Substitutions in an antibody Fv against a DUF2007 domain-containing protein

The target is a DUF2007 domain-containing protein from Emcibacteraceae.

Target sequence: MIEIFATDNSVLISRVSALFDAEEVPFVILGHHASLLGGGIMGIGQRVMVDPDYIPKALRLIRENGLKGDIDFVKGLEEG

Starting Fv, with VH and VL each numbered sequentially: VH: EVQLQQSGPELEKPGASVKISCKASGYTFTDYNINWVKQSNGKSLEWIGNIDLFFDLISYNQKFKGRATLTVDKSSSTAYMQLKSLTSEDSAVYYCARDTEDTYAMAYWGQGTTLTVSS VL: DIQMTQSPASLSASVGETVTITCRASKNIKRNLAWYQQKQGKSPQLLVYNAADLAEGVPSRFSGSGSGTQFSLKINSLQPEDFGSYYCQHYSFSSRTFGGGTKLEIK

Here is the predicted structure of the unmutated complex.
Amino acid sequence: MIEIFATDNSVLISRVSALFDAEEVPFVILGHHASLLGGGIMGIGQRVMVDPDYIPKALRLIRENGLKGDIDFVKGLEEG
Amino acid sequence: EVQLQQSGPELEKPGASVKISCKASGYTFTDYNINWVKQSNGKSLEWIGNIDLFFDLISYNQKFKGRATLTVDKSSSTAYMQLKSLTSEDSAVYYCARDTEDTYAMAYWGQGTTLTVSS
Amino acid sequence: DIQMTQSPASLSASVGETVTITCRASKNIKRNLAWYQQKQGKSPQLLVYNAADLAEGVPSRFSGSGSGTQFSLKINSLQPEDFGSYYCQHYSFSSRTFGGGTKLEIK
């Protein structure tokens, strides 16, 4: 699994998750660590992790559904 | 129509450098990988590397790491491959190629650029 | 690192025959394999991706099969325009590896 972006926009996460589920793109949503002291901290963001074999399809789906402009993709991913 | 137009033939001496261009049209340049492929003796195909513009990631075949440099000019939709410290073994045809919509398979190819390295 | 072993290196066949070219990967590559055709003096052309999916405009006499480490390209009812070189290729997020190629000559 490779992280393609992270966001604190819960609507965007729901939209992307529904899209990837419908199109059978293997993915996982991971949260940031939250402190338990003082009742927790608002989530900094959720990480969208995609099977590397499906990244081209995932990116096509994001483009075709008008979501590209709402996403800051990760930069400088480490070479394989 | 997706098109990749490469720069013309190159003739160089050993020890020189060369920079080959690949101008893309017919699609959004920043949405896809551009690959570079070497063909030796009209037969052997070797992947040199690619630029992934979604992630700003450059991947190289280890054989070419340190000698090949891949760059882009997003404003002109042009990719470049620079090869330094040329030897006669670098005489080959070089291709740029773009991925398919849903895979890393190379769906669209430039016309090729012939590099000749001779003393 | 993944090595791709392609066989045969060359092949002669007559128009109308059926030929099969094989490709072996040194590790399990699932279905992440493409086949390319290259005619003399031309750029390679994508024939098959995902091991068995035909690229747009490719005649149905071409078929790909296999998964894991063993793959085949089959050409049914060979036509004069099918002569040339054929290459398999493994692809991934960070690397691509070509087979050594098969030169197909029409008798």

Nothing here is measured in the laboratory; all structures and effects on binding are computed predictions.

The first variant, VH Phe54Tyr + VH Asp102Trp, comes out far behind the starting design in the prediction. Originally, VH Phe54 in CDR-H2 lies against the target's Leu59, Arg63 and Phe73, while VH Asp102 in CDR-H3 rests on the target's Lys57 and Arg60 and forms a salt bridge with the latter. The variant cannot be placed reliably on the target. Trading a carboxylate for a bulky indole beside basic residues is a plausible cause, but the added tyrosine hydroxyl could also contribute.

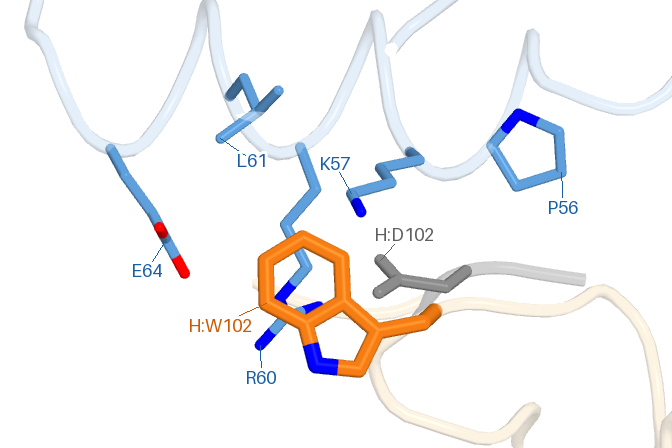
VH Asp102Trp near target Lys57, Arg60 and Glu64, with the old side chain gray, the new one orange and target residues blue. Here and below, any dashes link polar atoms that lie close in one sampled model; a bond that most other predictions lack is treated as absent in the text.

With VH Phe54Glu, predicted affinity is higher. The glutamate gives up the ring's contact with target Arg63 but still touches Leu59 and Phe73, keeps the backbone hydrogen bond to Lys75, and adds a salt bridge with Lys68. Its methylenes apparently supply enough nonpolar contact while the carboxylate reaches a charge that phenylalanine cannot pair with. This variant becomes the incumbent, the design on which further substitutions are made and against which they are judged.

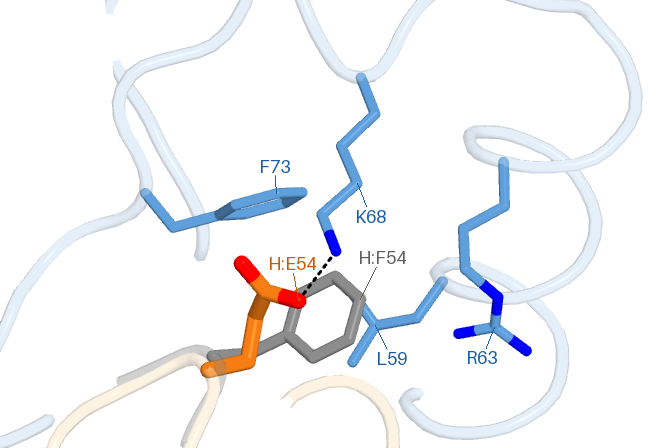
VH Phe54Glu with target Leu59, Arg63, Lys68 and Phe73.

VH Glu101Met + VH Tyr104Phe is expected to be a much weaker binder. In the incumbent's CDR-H3, VH Glu101 lies against target Arg60, uncomfortably near the like charge of Glu64. VH Tyr104 covers target Asp53 and Pro56 and hydrogen-bonds to the backbone of Pro52. No dependable model of the new complex emerges. Removing the tyrosine hydroxyl may cost an anchor, though its effect cannot be separated from that of the methionine.

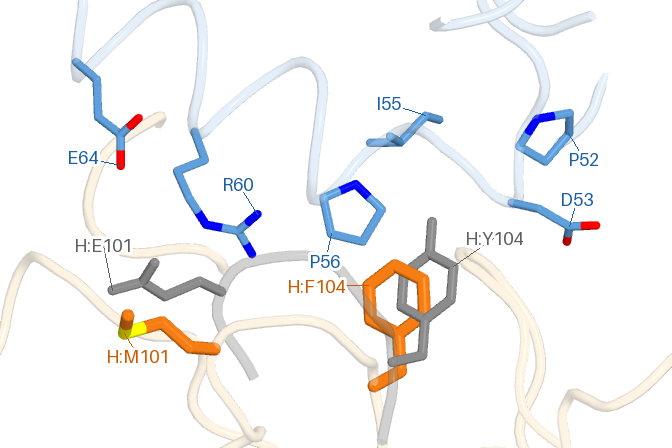
VH Glu101Met + VH Tyr104Phe with target Pro52, Asp53, Pro56, Arg60 and Glu64.

Predicted affinity is far lower for VH Glu54Tyr + VH Asp102Asn, and its placement on the target is uncertain. Both substitutions remove a carboxylate, one paired with target Lys68 and the other with Arg60. Asparagine nearly preserves the shape of aspartate, which suggests that charge matters, but the tyrosine again confounds the comparison.

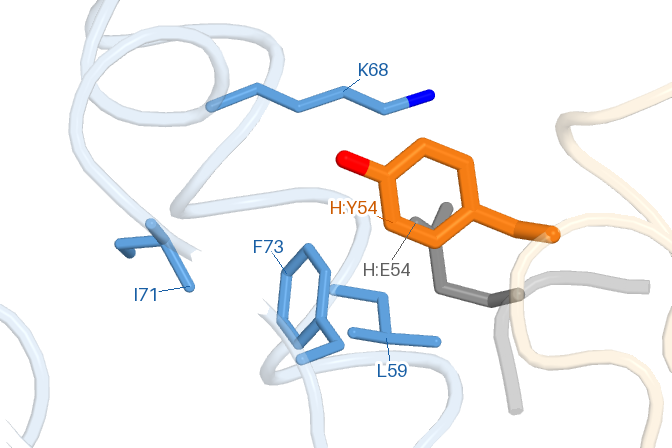
VH Glu54Tyr laid onto the earlier design's pose, with target Leu59, Lys68, Ile71 and Phe73.

VH Asp102Val + VH Thr103Tyr also falls far behind in the prediction, with no trustworthy binding geometry. Valine cannot make the salt bridge to target Arg60, and tyrosine puts a large ring where VH Thr103 only grazes target Pro56. Lost charge pairing, crowding of the loop or both could be responsible.

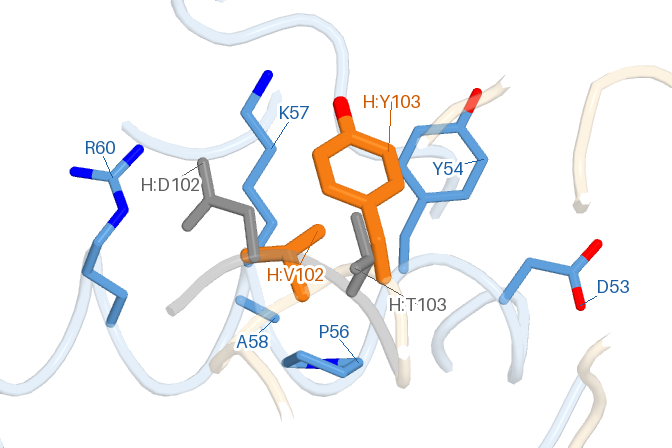
VH Asp102Val + VH Thr103Tyr laid onto the earlier design's pose, with target Pro56, Lys57 and Arg60.

VH Asp52Met + VL Ser94Tyr comes out ahead in the prediction. Neither original residue, in CDR-H2 and CDR-L3 respectively, has a consistent contact with the target. The methionine now brushes target Ile55, and the tyrosine just reaches Ile2 and Pro52. Larger side chains may be filling space beside this nonpolar surface, although such light contacts explain the gain only partly and do not show which substitution matters. Both are carried into the new incumbent.

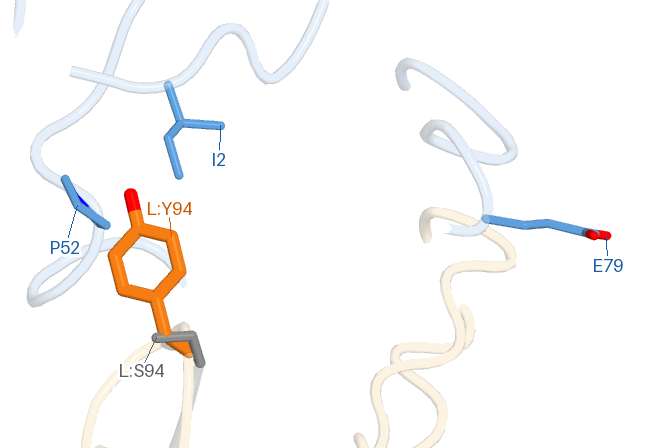
VL Ser94Tyr with target Ile2, Pro52 and Glu79.

For VH Asp102Arg, predicted affinity is much lower. The arginine still lies against target Lys57 and Arg60 and even finds a salt bridge with Glu64. However, it forfeits the ion pair with Arg60 and brings a positive charge close to Lys57, while neighboring VH Glu101 loses a salt bridge with target Arg63. This single substitution argues that the basic face of the target helix wants an acidic partner here.

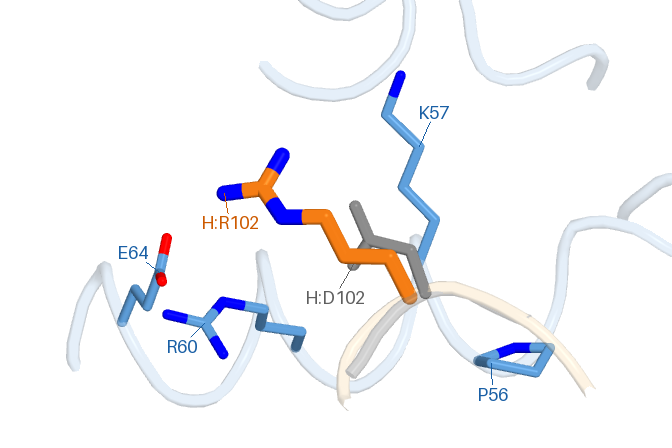
VH Asp102Arg with target Pro56, Lys57, Arg60 and Glu64.

VL Tyr94Lys leaves predicted affinity about the same. The lysine exchanges the tyrosine's glancing contacts with target Ile2 and Pro52 for contact with Glu79, without forming a salt bridge. The position seems tolerant and does not require a ring. The incumbent keeps its tyrosine.

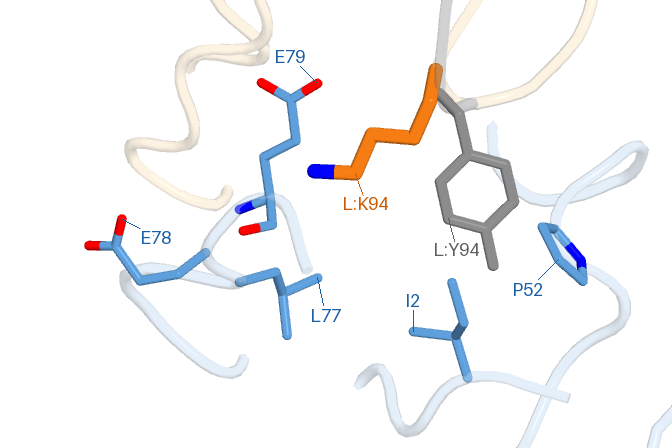
VL Tyr94Lys with target Ile2, Pro52 and Glu79.

VL Asn32His + VL Phe93Arg is expected to be a weaker binder. In CDR-L1, the histidine replaces a hydrogen bond to target Asp53 with packing against Asp53 and Tyr54, and VL Lys30 loses its salt bridge to Asp53. In CDR-L3, VL Phe93 covers target Ile2, Pro52 and Ile55; arginine retains only Pro52 and adds a backbone hydrogen bond to Asp53. A charged group may suit this hydrophobic patch poorly, though this pair alone cannot establish that.

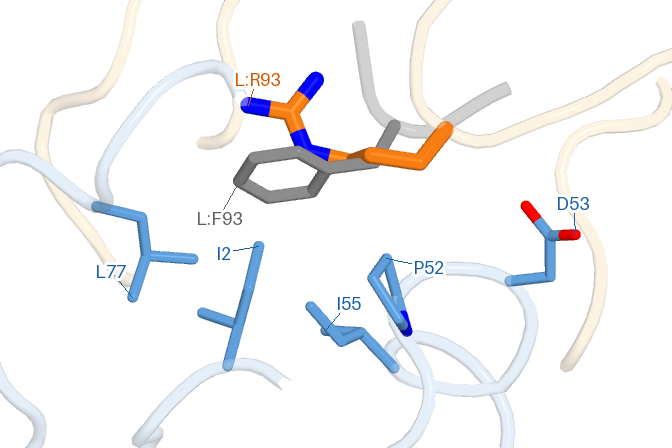
VL Phe93Arg with target Ile2, Pro52, Asp53, Ile55 and Leu77.

VL Phe93Thr ends up far behind the incumbent in the prediction. Threonine leaves target Ile2, Pro52 and Ile55 altogether and touches Asp53 instead. Across the interface, VH Glu54 loses its backbone hydrogen bond to target Lys75, hinting that the Fv sits differently. A small, polar side chain appears to be a poor match for the nonpolar patch.

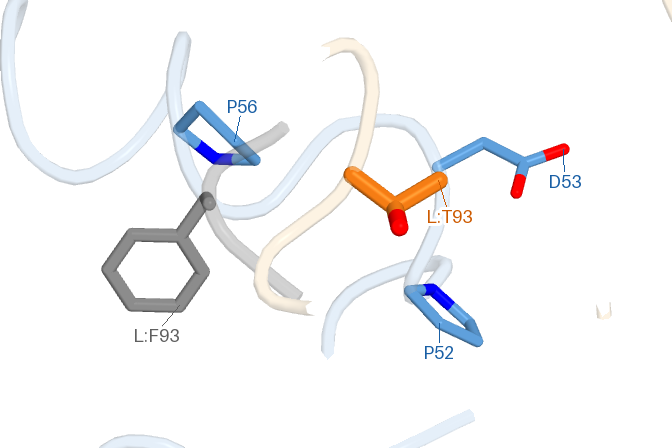
VL Phe93Thr with the old binder laid onto the new pose, beside target Pro52, Asp53 and Pro56.

A much weaker binder is also expected from VH Thr103Phe + VL Asn32Lys, whose position on the target is unresolved. Lysine might seem a natural replacement for the asparagine that hydrogen-bonds to target Asp53, but it is considerably longer. The phenylalanine again introduces a ring beside target Pro56. Crowding is conceivable at either site, and there are no reliable new contacts to decide between them.

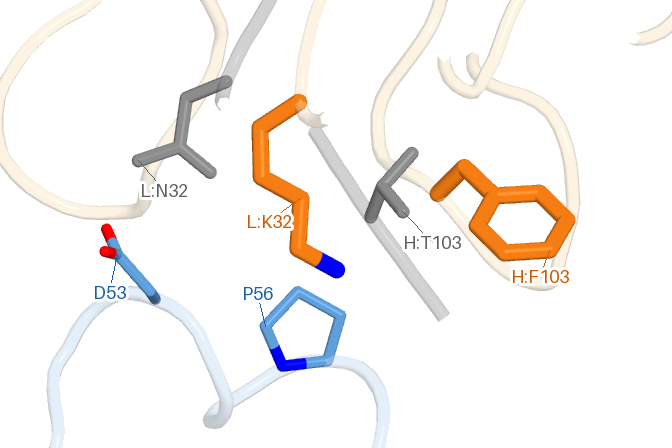
VL Asn32Lys + VH Thr103Phe with target Asp53 and Pro56.

With VH Asp31Gln, the prediction is essentially level with the incumbent. This CDR-H1 residue stays against target Arg63 but loses its salt bridges to Arg63 and Lys68, and the link from VL Lys30 to target Asp53 also disappears. Meanwhile, VH Ser59 gains a hydrogen bond to target Glu79, VL Phe93 gains a backbone one to Asp53, and VH Glu101 is no longer close to Glu64. The charge at VH 31 seems dispensable, perhaps because these adjustments compensate. The aspartate stays.

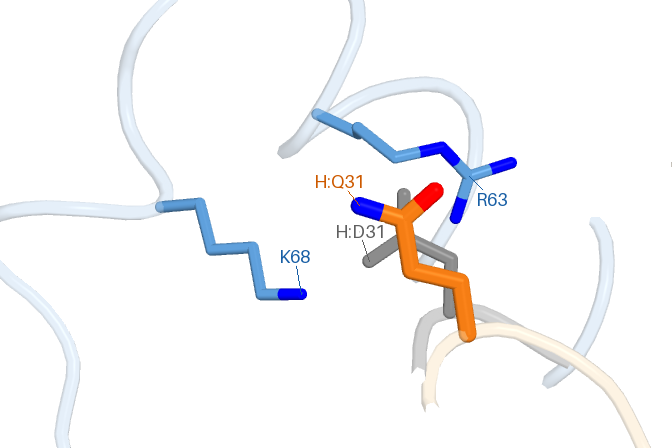
VH Asp31Gln with target Arg63 and Lys68.

VH Asp102Glu makes no appreciable difference to predicted affinity. The longer acid loses contact with target Lys57 but preserves both the packing and the salt bridge with Arg60. Set beside the arginine result, this suggests that negative charge counts for more here than exact length. The incumbent is unchanged.

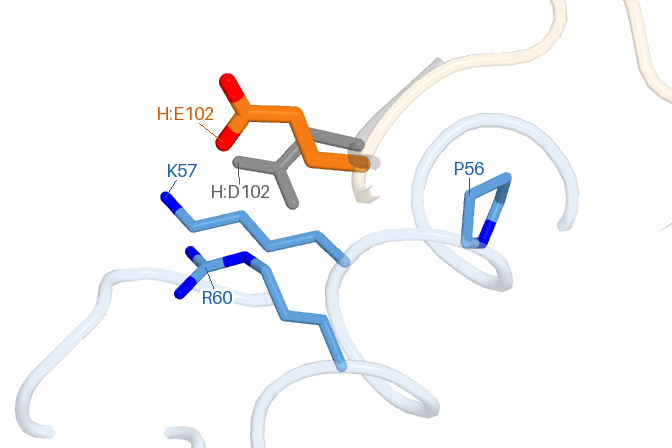
VH Asp102Glu with target Pro56, Lys57 and Arg60.

VL Phe93Val is expected to bind about as well as the incumbent, and is not carried forward. Valine holds only target Pro52, but VL Tyr94 settles against Ile2 and VH Met52 against Leu77. VH Glu54 loses its backbone hydrogen bond to target Lys75 here too, so that loss alone cannot explain the threonine result. Since valine and threonine are nearly the same shape, nonpolar character probably matters more than size at VL 93.

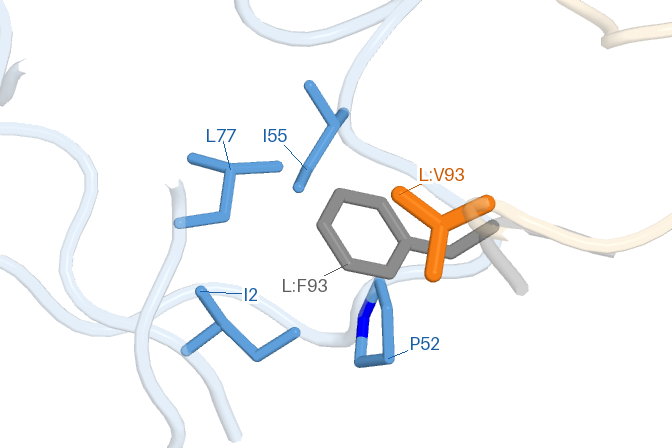
VL Phe93Val with target Ile2, Pro52, Ile55 and Leu77.

Predicted affinity drops sharply with VH Leu57Ile + VH Tyr104Gly, and the modelled complex is unreliable. Isoleucine is a modest change to the CDR-H2 residue resting on target Leu77. Glycine removes the whole ring that covers target Asp53 and Pro56, along with the hydroxyl available to bond with Pro52, and may loosen CDR-H3. It is the likelier cause, although neither substitution is tested alone.

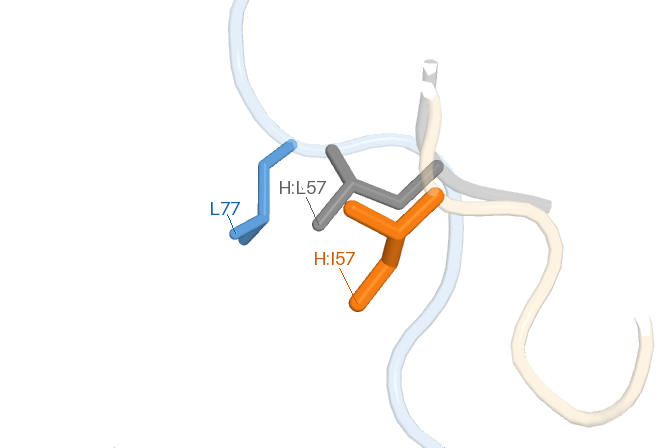
VH Leu57Ile laid onto the earlier design's pose, with target Leu77.

On its own, VL Asn32His ties with the incumbent in the prediction and does not replace it. The imidazole lies against target Asp53 and Tyr54 in place of the asparagine's hydrogen bond. VL Lys30 loses its salt bridge with Asp53, while VL Phe93 gains a backbone hydrogen bond to it. The exchange looks even, which points to VL Phe93Arg as the liability in the earlier pair.

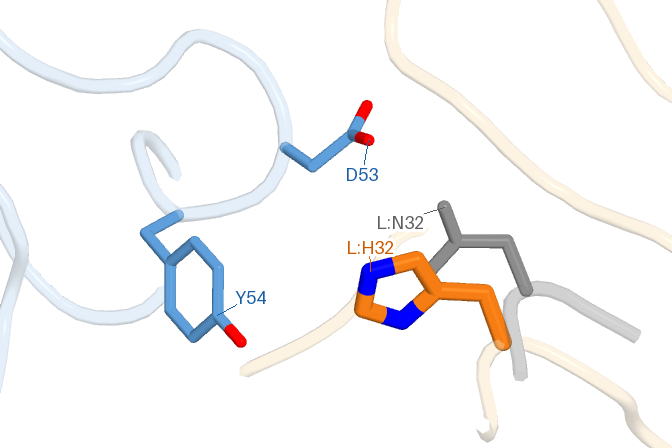
VL Asn32His with target Asp53 and Tyr54.

VH Leu57Gln + VL Asn32His is expected to be a stronger binder and becomes the incumbent. Glutamine keeps leucine's contact with target Leu77 and adds a hydrogen bond to its backbone, while histidine again meets Asp53 and Tyr54. Elsewhere, VH Met52 reaches target Leu77, and VH Asp102 and VL Phe93 gain backbone hydrogen bonds with Lys57 and Asp53. VH Glu101 moves away from target Arg60 and the like-charged Glu64, and VH Asp31 loses its salt bridge to Arg63. Because histidine alone is neutral, the gain probably comes from glutamine, either by itself or in concert with histidine.

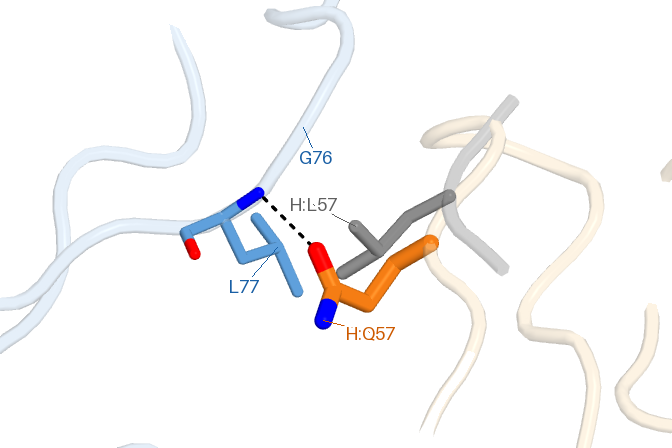
VH Leu57Gln with target Gly76 and Leu77.

VH Asp31Glu + VH Glu101Tyr leaves predicted affinity roughly where it is. The tyrosine gives up a salt bridge and a backbone hydrogen bond with target Arg63 and lies against Arg60 and Glu64. VH Glu31 keeps the aspartate's pairing with Lys68 and makes both kinds of bond to Arg63, which also gains a salt bridge from VH Glu54 while losing contact with VH Tyr32. Other acids seem able to take over at Arg63, but the incumbent stands.

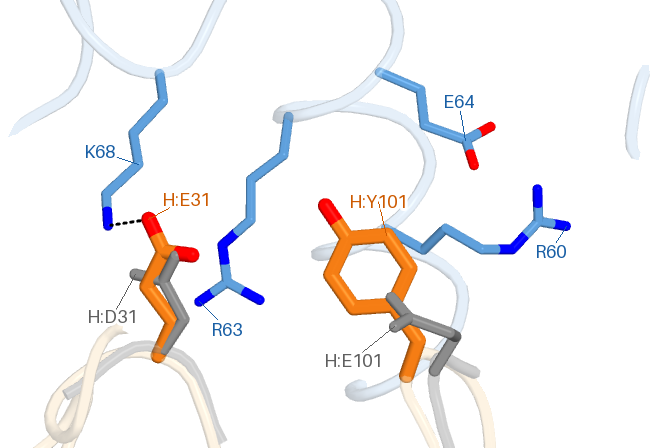
VH Asp31Glu + VH Glu101Tyr with target Arg60, Arg63, Glu64 and Lys68.

The best design overall is therefore VH Asp52Met + VH Phe54Glu + VH Leu57Gln + VL Asn32His + VL Ser94Tyr. It comes out far ahead of the starting Fv in the prediction, with a confidently modelled interface.

Its sequence: VH: EVQLQQSGPELEKPGASVKISCKASGYTFTDYNINWVKQSNGKSLEWIGNIMLEFDQISYNQKFKGRATLTVDKSSSTAYMQLKSLTSEDSAVYYCARDTEDTYAMAYWGQGTTLTVSS VL: DIQMTQSPASLSASVGETVTITCRASKNIKRHLAWYQQKQGKSPQLLVYNAADLAEGVPSRFSGSGSGTQFSLKINSLQPEDFGSYYCQHYSFYSRTFGGGTKLEIK

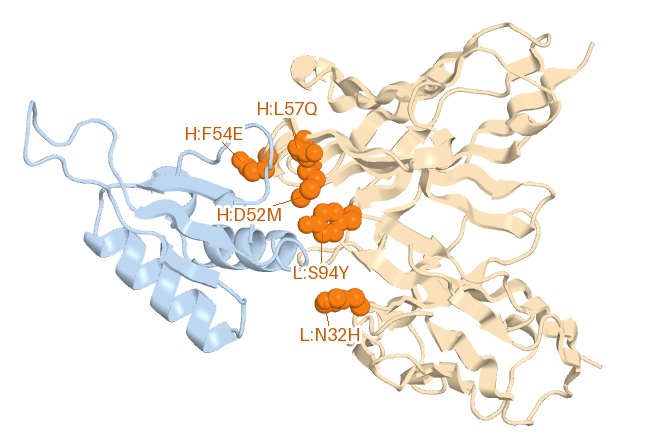
The whole final complex, with the target pale blue, the binder pale orange and side chains that differ from the start as orange spheres.

The predictions favor a binder that offers acids to the target's basic helical residues. The clearest needs are aspartate or glutamate at VH 102 for Arg60, and glutamate at VH 54 for Lys68. The acids at VH 31 and VH 101 around Arg63 appear more negotiable.

Beside these charges, the models favor nonpolar cover. VH Phe55, never substituted, lies against target Ile4, Ile55, Leu59, Phe73, Val74 and Leu77, and hydrogen-bonds backbone to backbone with Gly76. VL 93 does best with phenylalanine or valine over target Pro52. Methionine at VH 52 and tyrosine at the more tolerant VL 94 help as a pair. Exposed target backbone offers further anchors, with VH Gln57 bonding to Leu77 and VH Tyr104 to Pro52, while VL 32 accepts asparagine or histidine at Asp53.

The predictions argue most directly against arginine at VH 102 and threonine at VL 93, and probably arginine there too. Neutral residues at VH 102, tyrosine at VH 54, rings at VH 103, lysine at VL 32 and replacement of VH Tyr104 also warrant caution, though each fares badly only in combination with another substitution.